Client: This site mixes a small hydrophobic patch with acidic and basic side chains, so a binder has to cover nonpolar surface while accommodating charges of both signs. The target is a eukaryotic J domain-containing protein, possibly just one domain of it, and the binder is an antibody Fv.

The target sequence is: MLRVALLAALAGRSSGDYYSDMGLRRDASASAIKSAYREAAKRDHPDKNPGDPDAAERFRRVARAYETLGDAEKRRLYDVYGE

The starting design is: VH: QVQLPESGPRLVKPSETLSLTCSVSGESDPNDRQIWTWIRQHPGKGLEWIGNIYRSGRTKYSPSLKTRLTISIDTSKNQFYLRLNSATAADTAVYYCARISAKYDKEKGGIVVDSVWGQGTTVTVSS VL: DIVMTQSPLSLPVTPGEPASISCRSSQSLVNIYGDTLLDWYLQKPGQSPQLLIYLASGRASGVPDRFSGSGSGTYFTLKISRVEAEDVGVYYCMQILQVPYTFGQGTKVEIK

Predicted complex (target, then binder):
């Protein structure tokens, strides 16, 4: 819990990777990555937050990160070579 | 293949800013992972990594240069740039740029990596 | 910083014979997926570096199959099964596991 809040603060300043966009450590499990996406969708999805540009931006960042980190082959490549 | 254009000063005075441009020609698949990198080679010495920039604009810098270093990219022009402030004689080197491309090849079942290199630019920092 | 140590630093060769270069890292280069984050480069005289081997054993495009890489953990080997005159130059190993990315000192291969 405390790590998630700390990562979000760092992401707002100098975040450089998809893990920080999702509030995760780089060693996160595949299930943790999926759970983070589901929780972000429950919290920040535009359908549930109409007119909230901060929620929309947070969810777009998480969704983009999940497109890569949620796929084992894409994640492996990303972990070595980046974006 | 790739050539480093002559677009930065070859003689730089101490305390001034070293600025280089790298133009990388050739097709790149937008779905590949791309690393745009600078390295240098001091006279008579080996290779030293300077920094990387990724398509997102995110960077990784050598800690020894980080406070003086800016790397940037313009993907629409296939150009990326090196800016090293407060130059000293220790920055005298040949500077190389490169684009490293990586993909997962499903038919081969593995990662495929290729690179394209500039020809290098000699920079001298001297009074 | 991860220190990369190459051996030998100078390697005189006879064309047609095999050659071997070793590289040692101060810590394991294996990531959580089992990839070994070690590359080999060749810098021919007067030229820019070129990638030969990626991830310890993968051969970059256009690199002849007489070049092979092996090793895991902290010890790595580049082999040339039959040296040709065009293979002269300085060979570098490079770790890409953590910043700063670092090279070995180089191994100068030259014809006897």
């Amino acid at each position: 819990m405390l790590r998630v809040a700390l990562l979000a603060a760092l992401a707002g300043r100098s975040s450089g990777d998809y893990y920080s966009d999702m509030g995760l450590r780089r060693d996160a499990s595949a299930s943790a990555i999926k759970s983070a996406y589901r929780e972000a969708a429950k919290r920040d999805h535009p359908d549930k937050n109409p007119g909230d540009p901060d929620a929309a931006e947070r969810f777009r960042r998480v969704a983009r990160a999940y497109e890569t980190l949620g796929d084992a082959e894409k994640r492996r490549l990303y972990d070595v070579y980046g974006e | 293949q790739v050539q480093l254009p002559e677009s930065g000063p070859r003689l730089v005075k101490p305390s001034e800013t070293l600025s280089l441009t790298c133009s990388v020609s050739g097709e790149s698949d937008p779905n590949d992972r791309q690393i745009w990198t600078w390295i240098r080679q001091h006279p008579g010495k080996g290779l030293e990594w300077i920094g990387n920039i990724y398509r997102s604009g995110r960077t990784k810098y050598s800690p020894s240069l980080k406070t003086r270093l800016t790397i940037s990219i313009d993907t629409s022009k296939n150009q990326f740039y090196l800016r090293l402030n407060s130059a000293t004689a220790a920055d005298t080197a040949v500077y190389y740029c490169a684009r490293i491309s990586a993909k997962y090849d499903k038919e081969k079942g593995g990662i495929v990596v290729d690179s394209v290199w500039g020809q290098g630019t000699t920079v001298t920092v001297s009074s | 910083d991860i220190v990369m140590t190459q051996s030998p630093l100078s390697l005189p060769v006879t064309p047609g014979e095999p050659a071997s270069i070793s590289c040692r890292s101060s810590q394991s280069l294996v990531n959580i997926y089992g990839d070994t984050l070690l590359d080999w480069y060749l810098q021919k005289p007067g030229q820019s570096p070129q990638l030969l081997i990626y991830l310890a054993s993968g051969r970059a495009s256009g690199v002849p199959d007489r070049f092979s890489g092996s090793g895991s953990g902290t010890y790595f080997t580049l082999k040339i099964s039959r040296v040709e005159a065009e293979d002269v130059g300085v060979y570098y190993c490079m770790q890409i596991l953590q910043v700063p990315y670092t090279f070995g000192q180089g191994t100068k291969v030259e014809i006897k």

How do they meet?

Consultant: All structures and outcomes here are computed by a structural model, so they are plausible but untested. HC and LC mark the binder's heavy and light chains, each numbered sequentially rather than by an antibody scheme.

A target helix presents Leu77, Val80 and Tyr81. HC Ile35, Ala102 and Val113 gather around that tyrosine, while LC Tyr33 and Asp35 meet the helix's charged residues. HC Arg58 forms salt bridges with target Asp21 and Glu83. This design is our initial template, and any trial that improves on the template replaces it.

Client: What happens on mutating HC tyrosine 104 to leucine, in CDR-H3?

Consultant: The tyrosine rests against target Glu73. With leucine the modelled interaction gets stronger, and this becomes the template. Leucine reaches target Lys74 and Leu77 as well, and HC Arg33 gains a hydrogen bond to target Thr68. A closer fit against the helix probably helps.

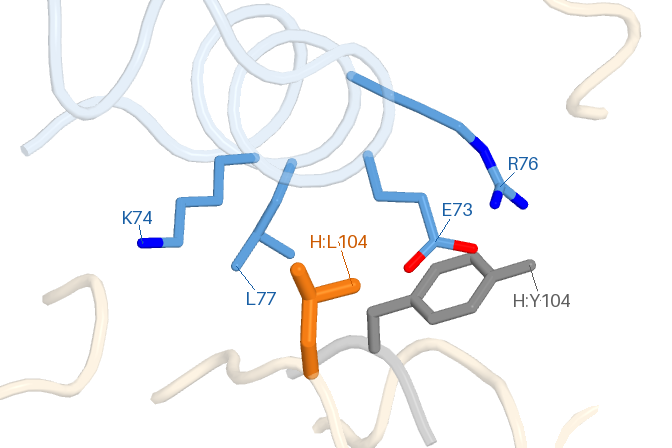
HC tyrosine 104 to leucine, with the old side chain gray, the new one orange, and target Glu73, Lys74, Arg76 and Leu77 blue. The close-ups each come from a single predicted structure, whose polar contacts are dashed; the discussion ignores those that don't recur across predictions.

Client: And HC asparagine 31 to aspartate?

Consultant: This CDR-H1 asparagine has no stable contact with the target. Computed binding hardly moves, so the template stays. Aspartate finds no partner either, and its charge is presumably too distant to matter.

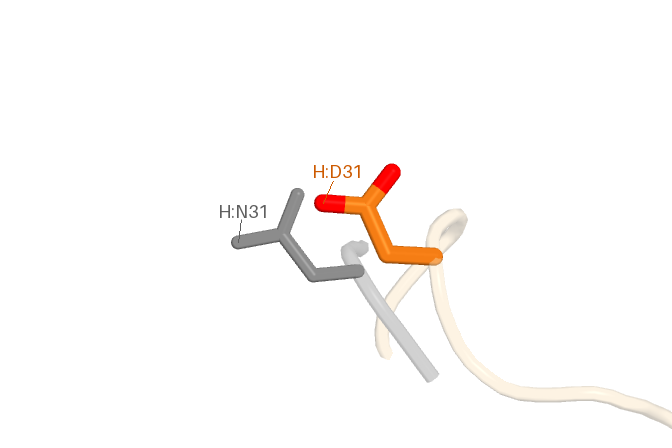
HC asparagine 31 to aspartate, with no target residue near enough to show.

Client: What about HC lysine 106 to histidine?

Consultant: The lysine sits in CDR-H3 without engaging the target. Predicted binding is about the same, and the mutation is not kept. Histidine also stays clear of the interface.

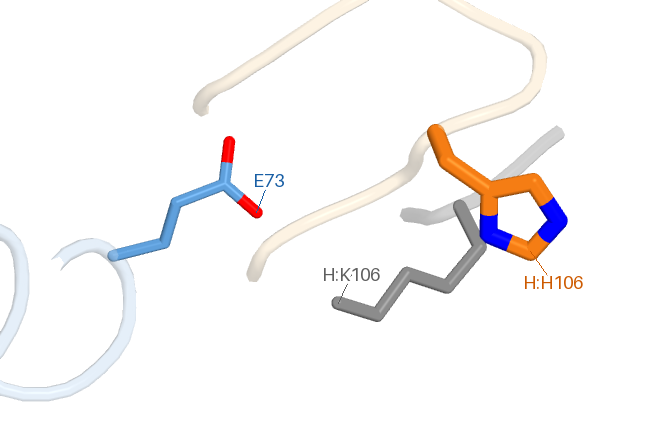
HC lysine 106 to histidine, shown with target Glu73.

Client: Suppose we combine HC isoleucine 35 to arginine, HC isoleucine 111 to glutamate, LC tyrosine 33 to glutamine and LC isoleucine 96 to leucine.

Consultant: HC Ile35 touches target Tyr81, and HC Ile111 target Arg76 and Leu77. LC Tyr33 hydrogen-bonds to target Arg75 and Asp79, while LC Ile96 grazes target Val80 and Tyr81. The result is a far poorer predicted binder and is dropped. No reliable placement on the target emerges. Putting charges against the hydrophobic patch may be costly, but no single mutation can be blamed.

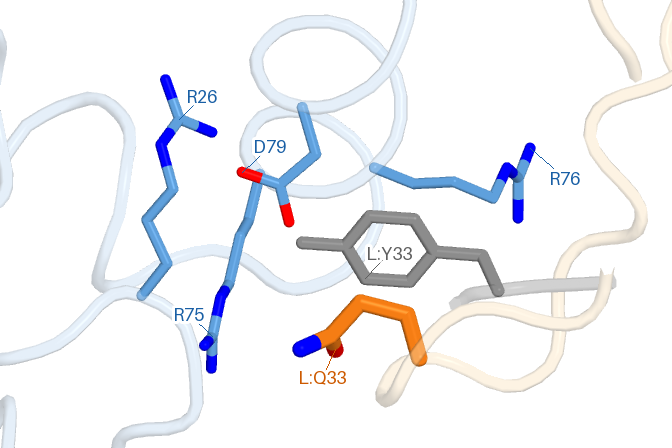
LC tyrosine 33 to glutamine, with target Arg26, Arg75, Arg76 and Asp79.

Client: How does HC lysine 106 to arginine fare?

Consultant: Again the starting point is a lysine with no lasting contact. Computed binding stays level and the template stands. Arginine just brushes target Glu73, apparently too lightly to count.

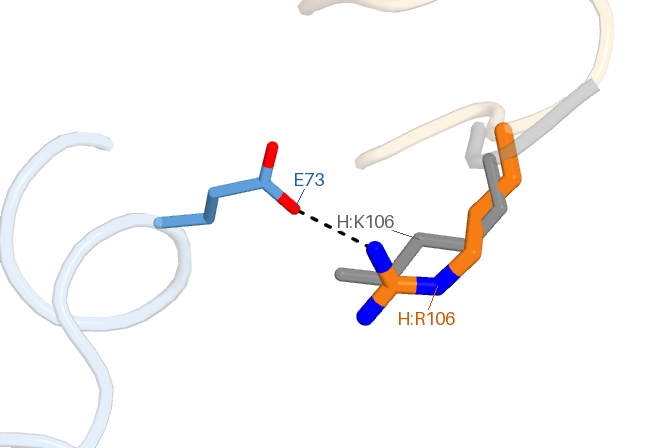
HC lysine 106 to arginine, near target Glu73.

Client: What of HC isoleucine 35 to threonine, HC alanine 102 to phenylalanine, LC leucine 37 to lysine and LC isoleucine 96 to tyrosine?

Consultant: Both HC residues lie against target Tyr81, LC Leu37 meets target Val80, and LC Ile96 skims both. The modelled interaction gets much weaker, so none is kept. The complex has no dependable geometry to interpret. Bulky rings might crowd target Tyr81, and lysine might suit target Val80 poorly, but these are guesses.

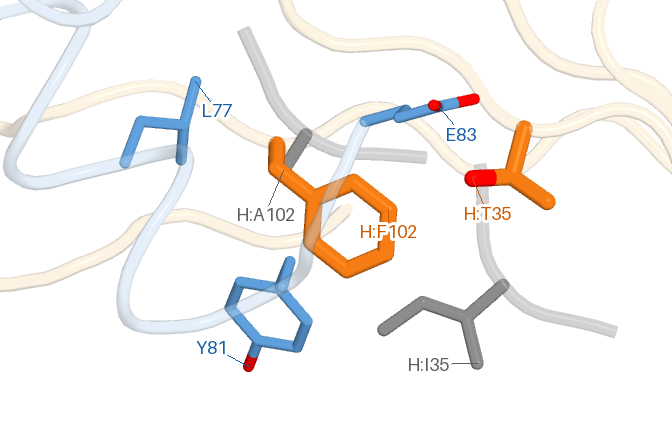
HC alanine 102 to phenylalanine and isoleucine 35 to threonine, with target Leu77, Tyr81 and Glu83.

Client: And LC aspartate 35 to arginine alone?

Consultant: This CDR-L1 aspartate forms a salt bridge with target Arg76. Computed binding goes down sharply, and the aspartate stays. The new arginine holds no steady contact, the binder shifts, and HC Ile111 loses target Arg76. Repulsion between the two arginines is the likely cause.

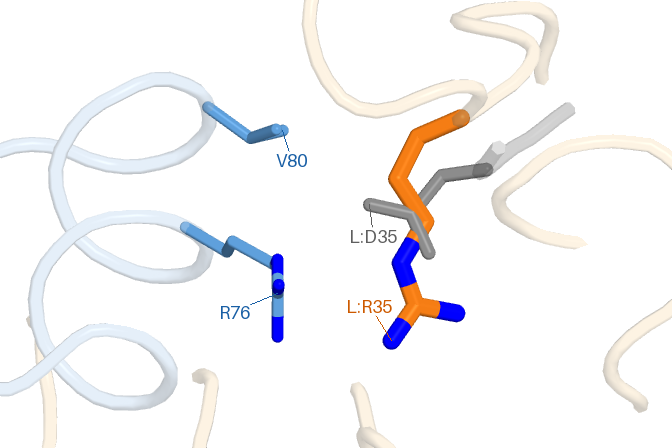
LC aspartate 35 to arginine, with target Arg76 and Val80.

Client: What does LC leucine 37 to methionine do?

Consultant: The leucine, also in CDR-L1, leans on target Val80. Predicted binding is essentially unchanged, as is the template. Methionine makes the same contact, suggesting that either nonpolar side chain serves.

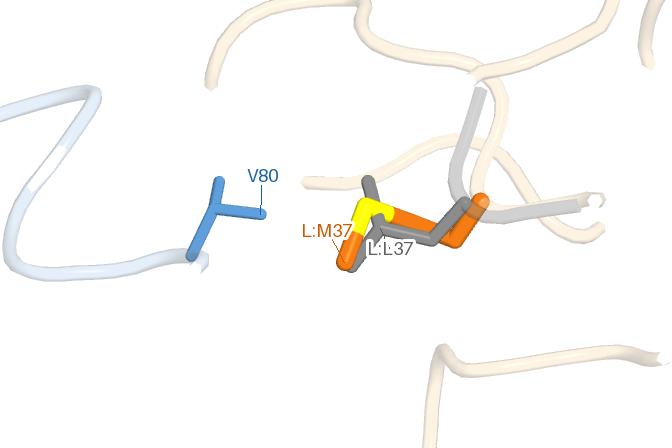
LC leucine 37 to methionine, beside target Val80.

Client: How about LC aspartate 35 to leucine?

Consultant: That removes the salt bridge to target Arg76. The modelled interaction is about as strong as before, and the template keeps aspartate. Leucine lies against target Arg76, although HC Ile111 loses its contact there. Packing along the arginine's hydrocarbon stem may make up for the missing charge pair.

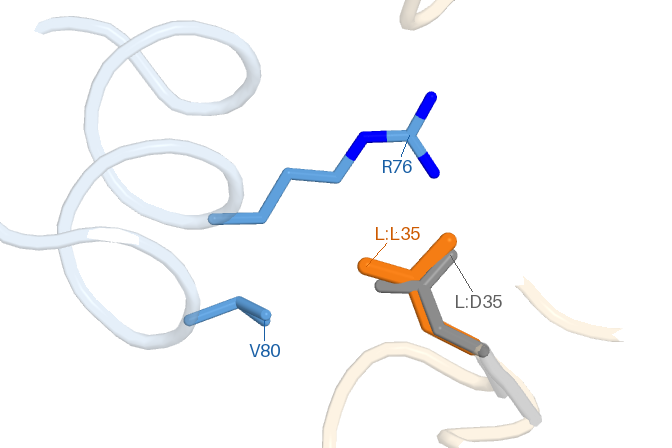
LC aspartate 35 to leucine, with target Arg76 and Val80.

Client: What if HC arginine 33 to methionine comes with HC leucine 104 to tyrosine?

Consultant: HC Arg33, in CDR-H1, hydrogen-bonds to target Thr68 and touches Leu77, Tyr81, Gly82 and Glu83. HC Leu104 covers target Glu73, Lys74 and Leu77. This pair makes a much poorer predicted binder and is discarded. Methionine picks up target Tyr78 but loses Thr68 and Glu83, while tyrosine reaches only Glu73. Both the lost polar contacts and the reversal of the earlier gain could contribute.

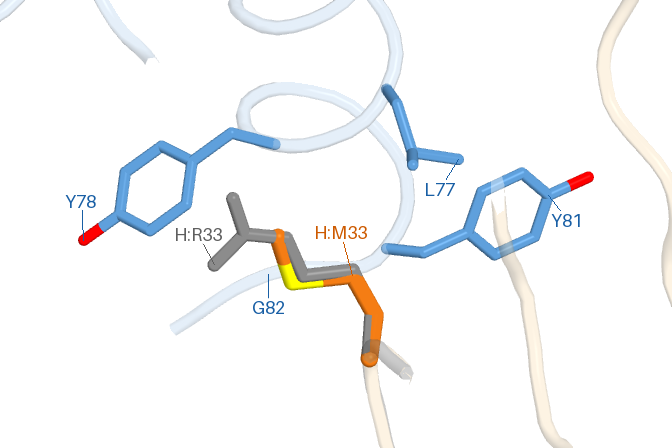
HC arginine 33 to methionine, with the old binder overlaid on the new pose, near target Leu77, Tyr78, Tyr81 and Gly82.

Client: Take HC lysine 103 to arginine, HC leucine 104 to tyrosine, HC glycine 110 to proline and LC tyrosine 101 to proline. What then?

Consultant: HC Lys103 grazes target Leu77, and HC Leu104 has the helix contacts just described. Neither HC Gly110 nor LC Tyr101 engages the target. Computed binding goes up, and all four mutations enter the template.

HC Pro110 now sits against target Arg76, Leu77 and Tyr81, and HC Tyr104 hydrogen-bonds to target Arg76 while touching Glu73 and Leu77. The other two add no contacts. Proline may supply nonpolar surface and stiffen CDR-H3 in a shape that suits the tyrosine, though this trial does not isolate it.

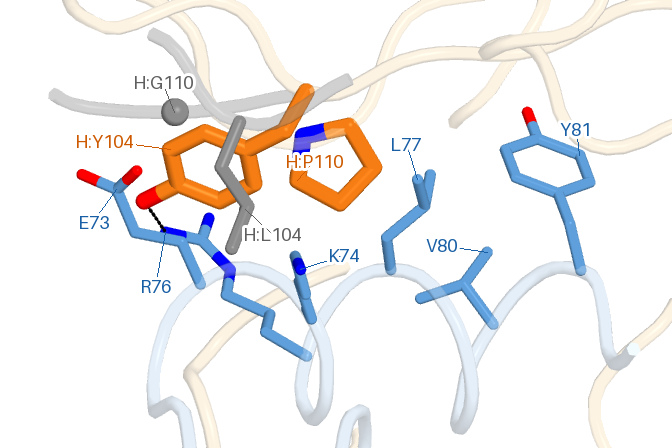
HC leucine 104 to tyrosine and glycine 110 to proline, with target Glu73, Lys74, Arg76, Leu77, Val80 and Tyr81.

Client: What comes of HC tyrosine 54 to phenylalanine, HC lysine 108 to serine, HC isoleucine 111 to arginine and LC tyrosine 33 to arginine?

Consultant: HC Tyr54 covers target Gly82 and Glu83, HC Lys108 is free, and HC Ile111 now only skims target Tyr81. LC Tyr33 lies on target Arg76 and hydrogen-bonds to Asp79. The modelled interaction gets weaker, so the template holds. HC Phe54 keeps its contacts, and the other new HC residues make none. LC Arg33 forms a salt bridge with target Asp79 but also approaches Arg75. That repulsion, or the loss of some CDR-H3 packing, may outweigh the new bridge.

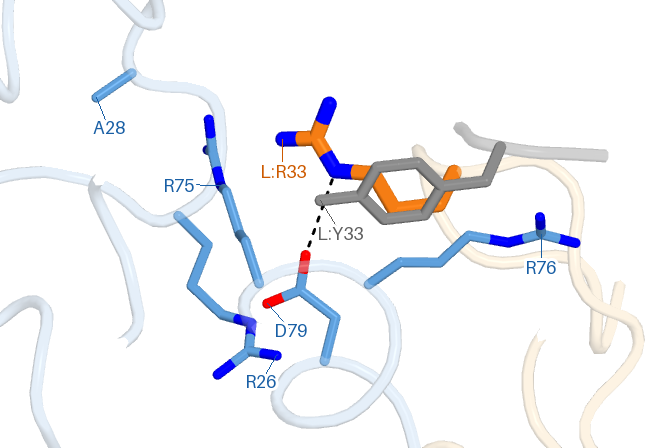
LC tyrosine 33 to arginine, with target Arg26, Ala28, Arg75, Arg76 and Asp79.

Client: And HC tyrosine 54 to phenylalanine with HC arginine 58 to tyrosine, both in CDR-H2?

Consultant: HC Tyr54 meets target Gly82 and Glu83. HC Arg58 pairs with target Asp21 and Glu83 and hydrogen-bonds to the backbone of Asp17. Computed binding goes down steeply, and neither is kept. Phenylalanine again preserves the packing, but HC Tyr58 touches only target Gly16, and hydrogen bonds to target Thr68 and Arg76 vanish elsewhere. The lost salt bridges are the likeliest cause, although the arginine is never mutated alone.

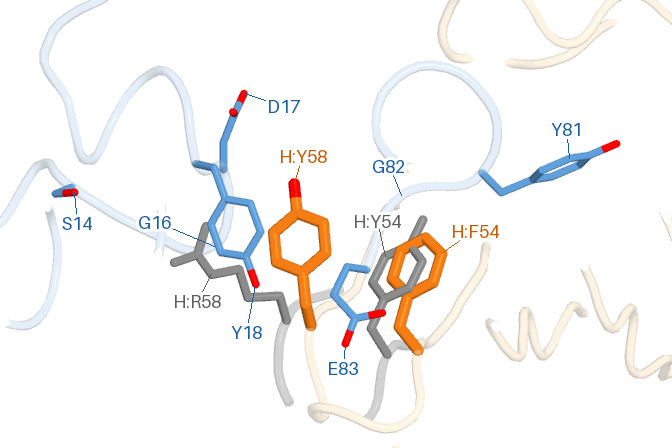
HC arginine 58 to tyrosine and tyrosine 54 to phenylalanine, with target residues including Gly16, Asp17, Gly82 and Glu83.

Client: How about HC arginine 33 to phenylalanine, HC lysine 60 to leucine, HC alanine 102 to valine and LC valine 99 to isoleucine?

Consultant: HC Arg33 hydrogen-bonds to target Thr68 and touches Leu77, HC Ala102 meets target Tyr81, and the others have no regular partner. This is a far poorer predicted binder, so it is set aside. HC Phe33 touches target Leu77 and Glu83 without the hydrogen bond, and HC Val102 still meets target Tyr81. HC Arg58 loses target Asp17 and Asp21. A disrupted polar network plausibly explains the drop, whichever mutation causes it.

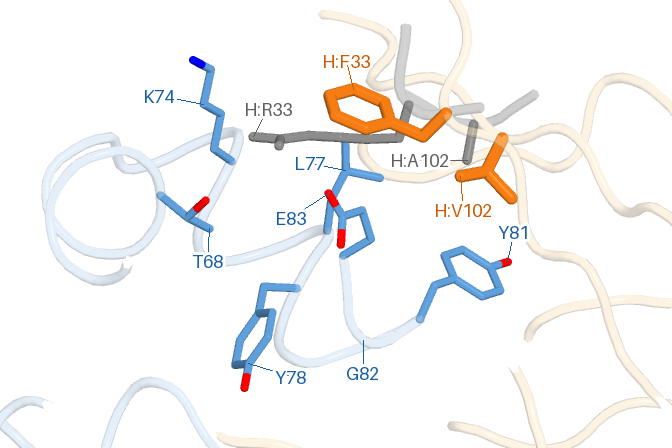
HC arginine 33 to phenylalanine and alanine 102 to valine, with target residues including Thr68, Leu77, Tyr81 and Glu83.

Client: What happens with LC aspartate 35 to glutamine?

Consultant: The aspartate still pairs with target Arg76. With glutamine the modelled interaction gets weaker, and the template is unchanged. The new side chain only brushes target Arg76 and Val80. It seems to offer neither aspartate's charge nor leucine's packing, though the leucine result comes from an earlier template.

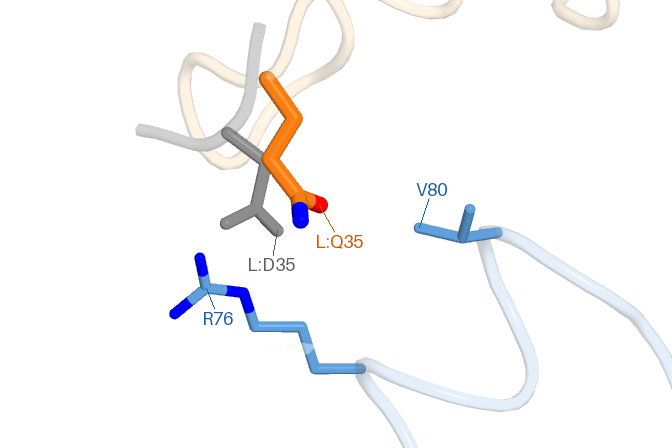
LC aspartate 35 to glutamine, with target Arg76 and Val80.

Client: And HC isoleucine 35 to phenylalanine with HC alanine 102 to valine?

Consultant: These residues reach target Tyr81 from CDR-H1 and CDR-H3. Together the mutations give a better predicted binder, which becomes the template. Both new side chains keep that contact, and valine adds target Leu77 as HC Tyr104 lets go of it. Somewhat larger nonpolar groups probably fill the space more fully, but their contributions cannot be separated.

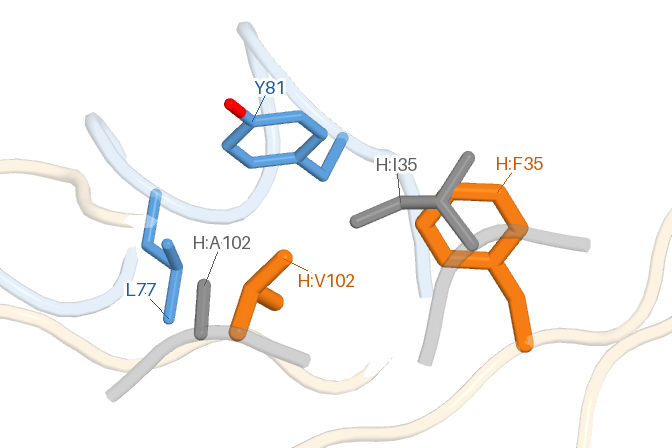
HC alanine 102 to valine and isoleucine 35 to phenylalanine, with target Leu77 and Tyr81.

Client: What about HC aspartate 29 to asparagine with HC isoleucine 100 to arginine?

Consultant: Neither residue, in CDR-H1 and CDR-H3 respectively, has a persistent target contact. Computed binding is much the same, so the template remains. Asparagine stays free, while arginine reaches target Tyr81 without evident benefit.

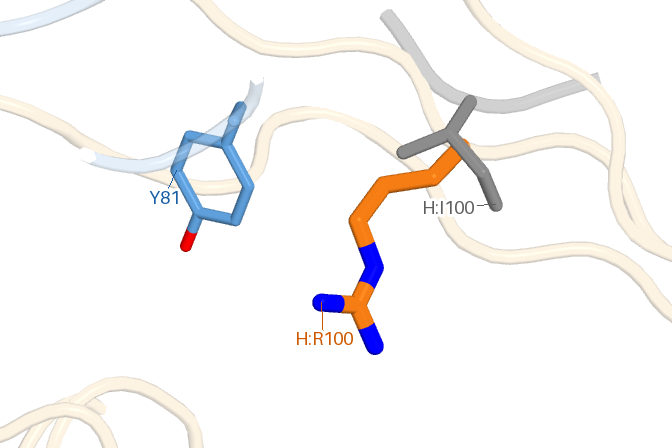
HC isoleucine 100 to arginine, beside target Tyr81.

Client: Which design is best overall?

Consultant: It is the current template: VH: QVQLPESGPRLVKPSETLSLTCSVSGESDPNDRQFWTWIRQHPGKGLEWIGNIYRSGRTKYSPSLKTRLTISIDTSKNQFYLRLNSATAADTAVYYCARISVRYDKEKGPIVVDSVWGQGTTVTVSS VL: DIVMTQSPLSLPVTPGEPASISCRSSQSLVNIYGDTLLDWYLQKPGQSPQLLIYLASGRASGVPDRFSGSGSGTYFTLKISRVEAEDVGVYYCMQILQVPPTFGQGTKVEIK

It carries HC isoleucine 35 to phenylalanine, alanine 102 to valine, lysine 103 to arginine and glycine 110 to proline, plus LC tyrosine 101 to proline. HC position 104 is back to tyrosine. It is a far better predicted binder than the start, with a confidently modelled interface.

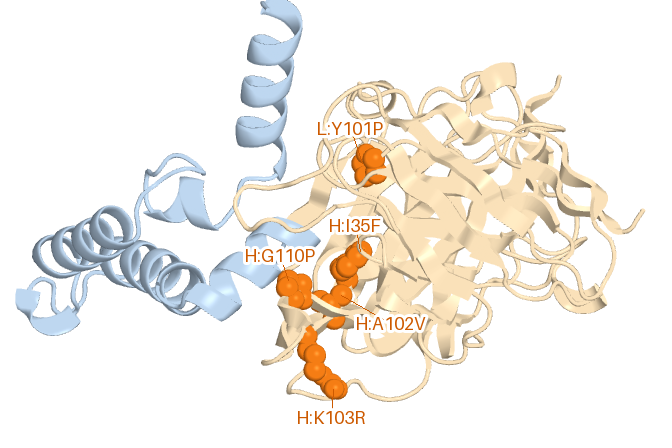
The whole final complex, with the target pale blue, the binder pale orange and side chains that differ from the start as orange spheres.

Client: So what does this target want from a binder?

Consultant: The predictions favor nonpolar cover over target Leu77 and Tyr81, supplied by HC Phe35, Val102, Pro110 and Val112 and LC Ile96. HC position 104 depends on context: leucine is preferred in the original loop, while tyrosine hydrogen-bonds to target Arg76 in the proline-containing one.

Around that core they favor matched polar partners. HC Arg58 pairs with target Asp21 and Glu83, HC Tyr54 and Ser56 also meet that glutamate, and LC Tyr33 hydrogen-bonds to target Asp79. Facing target Arg76, LC position 35 suits aspartate and tolerates leucine in an earlier template, but disfavors glutamine and especially arginine. HC Arg33 is prudent to keep, since both trials replacing it fare badly, although it is not among the final design's main contacts.

Combinations that put charges in place of the nonpolar residues touching the patch, or that remove the salt bridges of HC Arg58, are best avoided. Lone mutations outside the contact surface do little for predicted binding.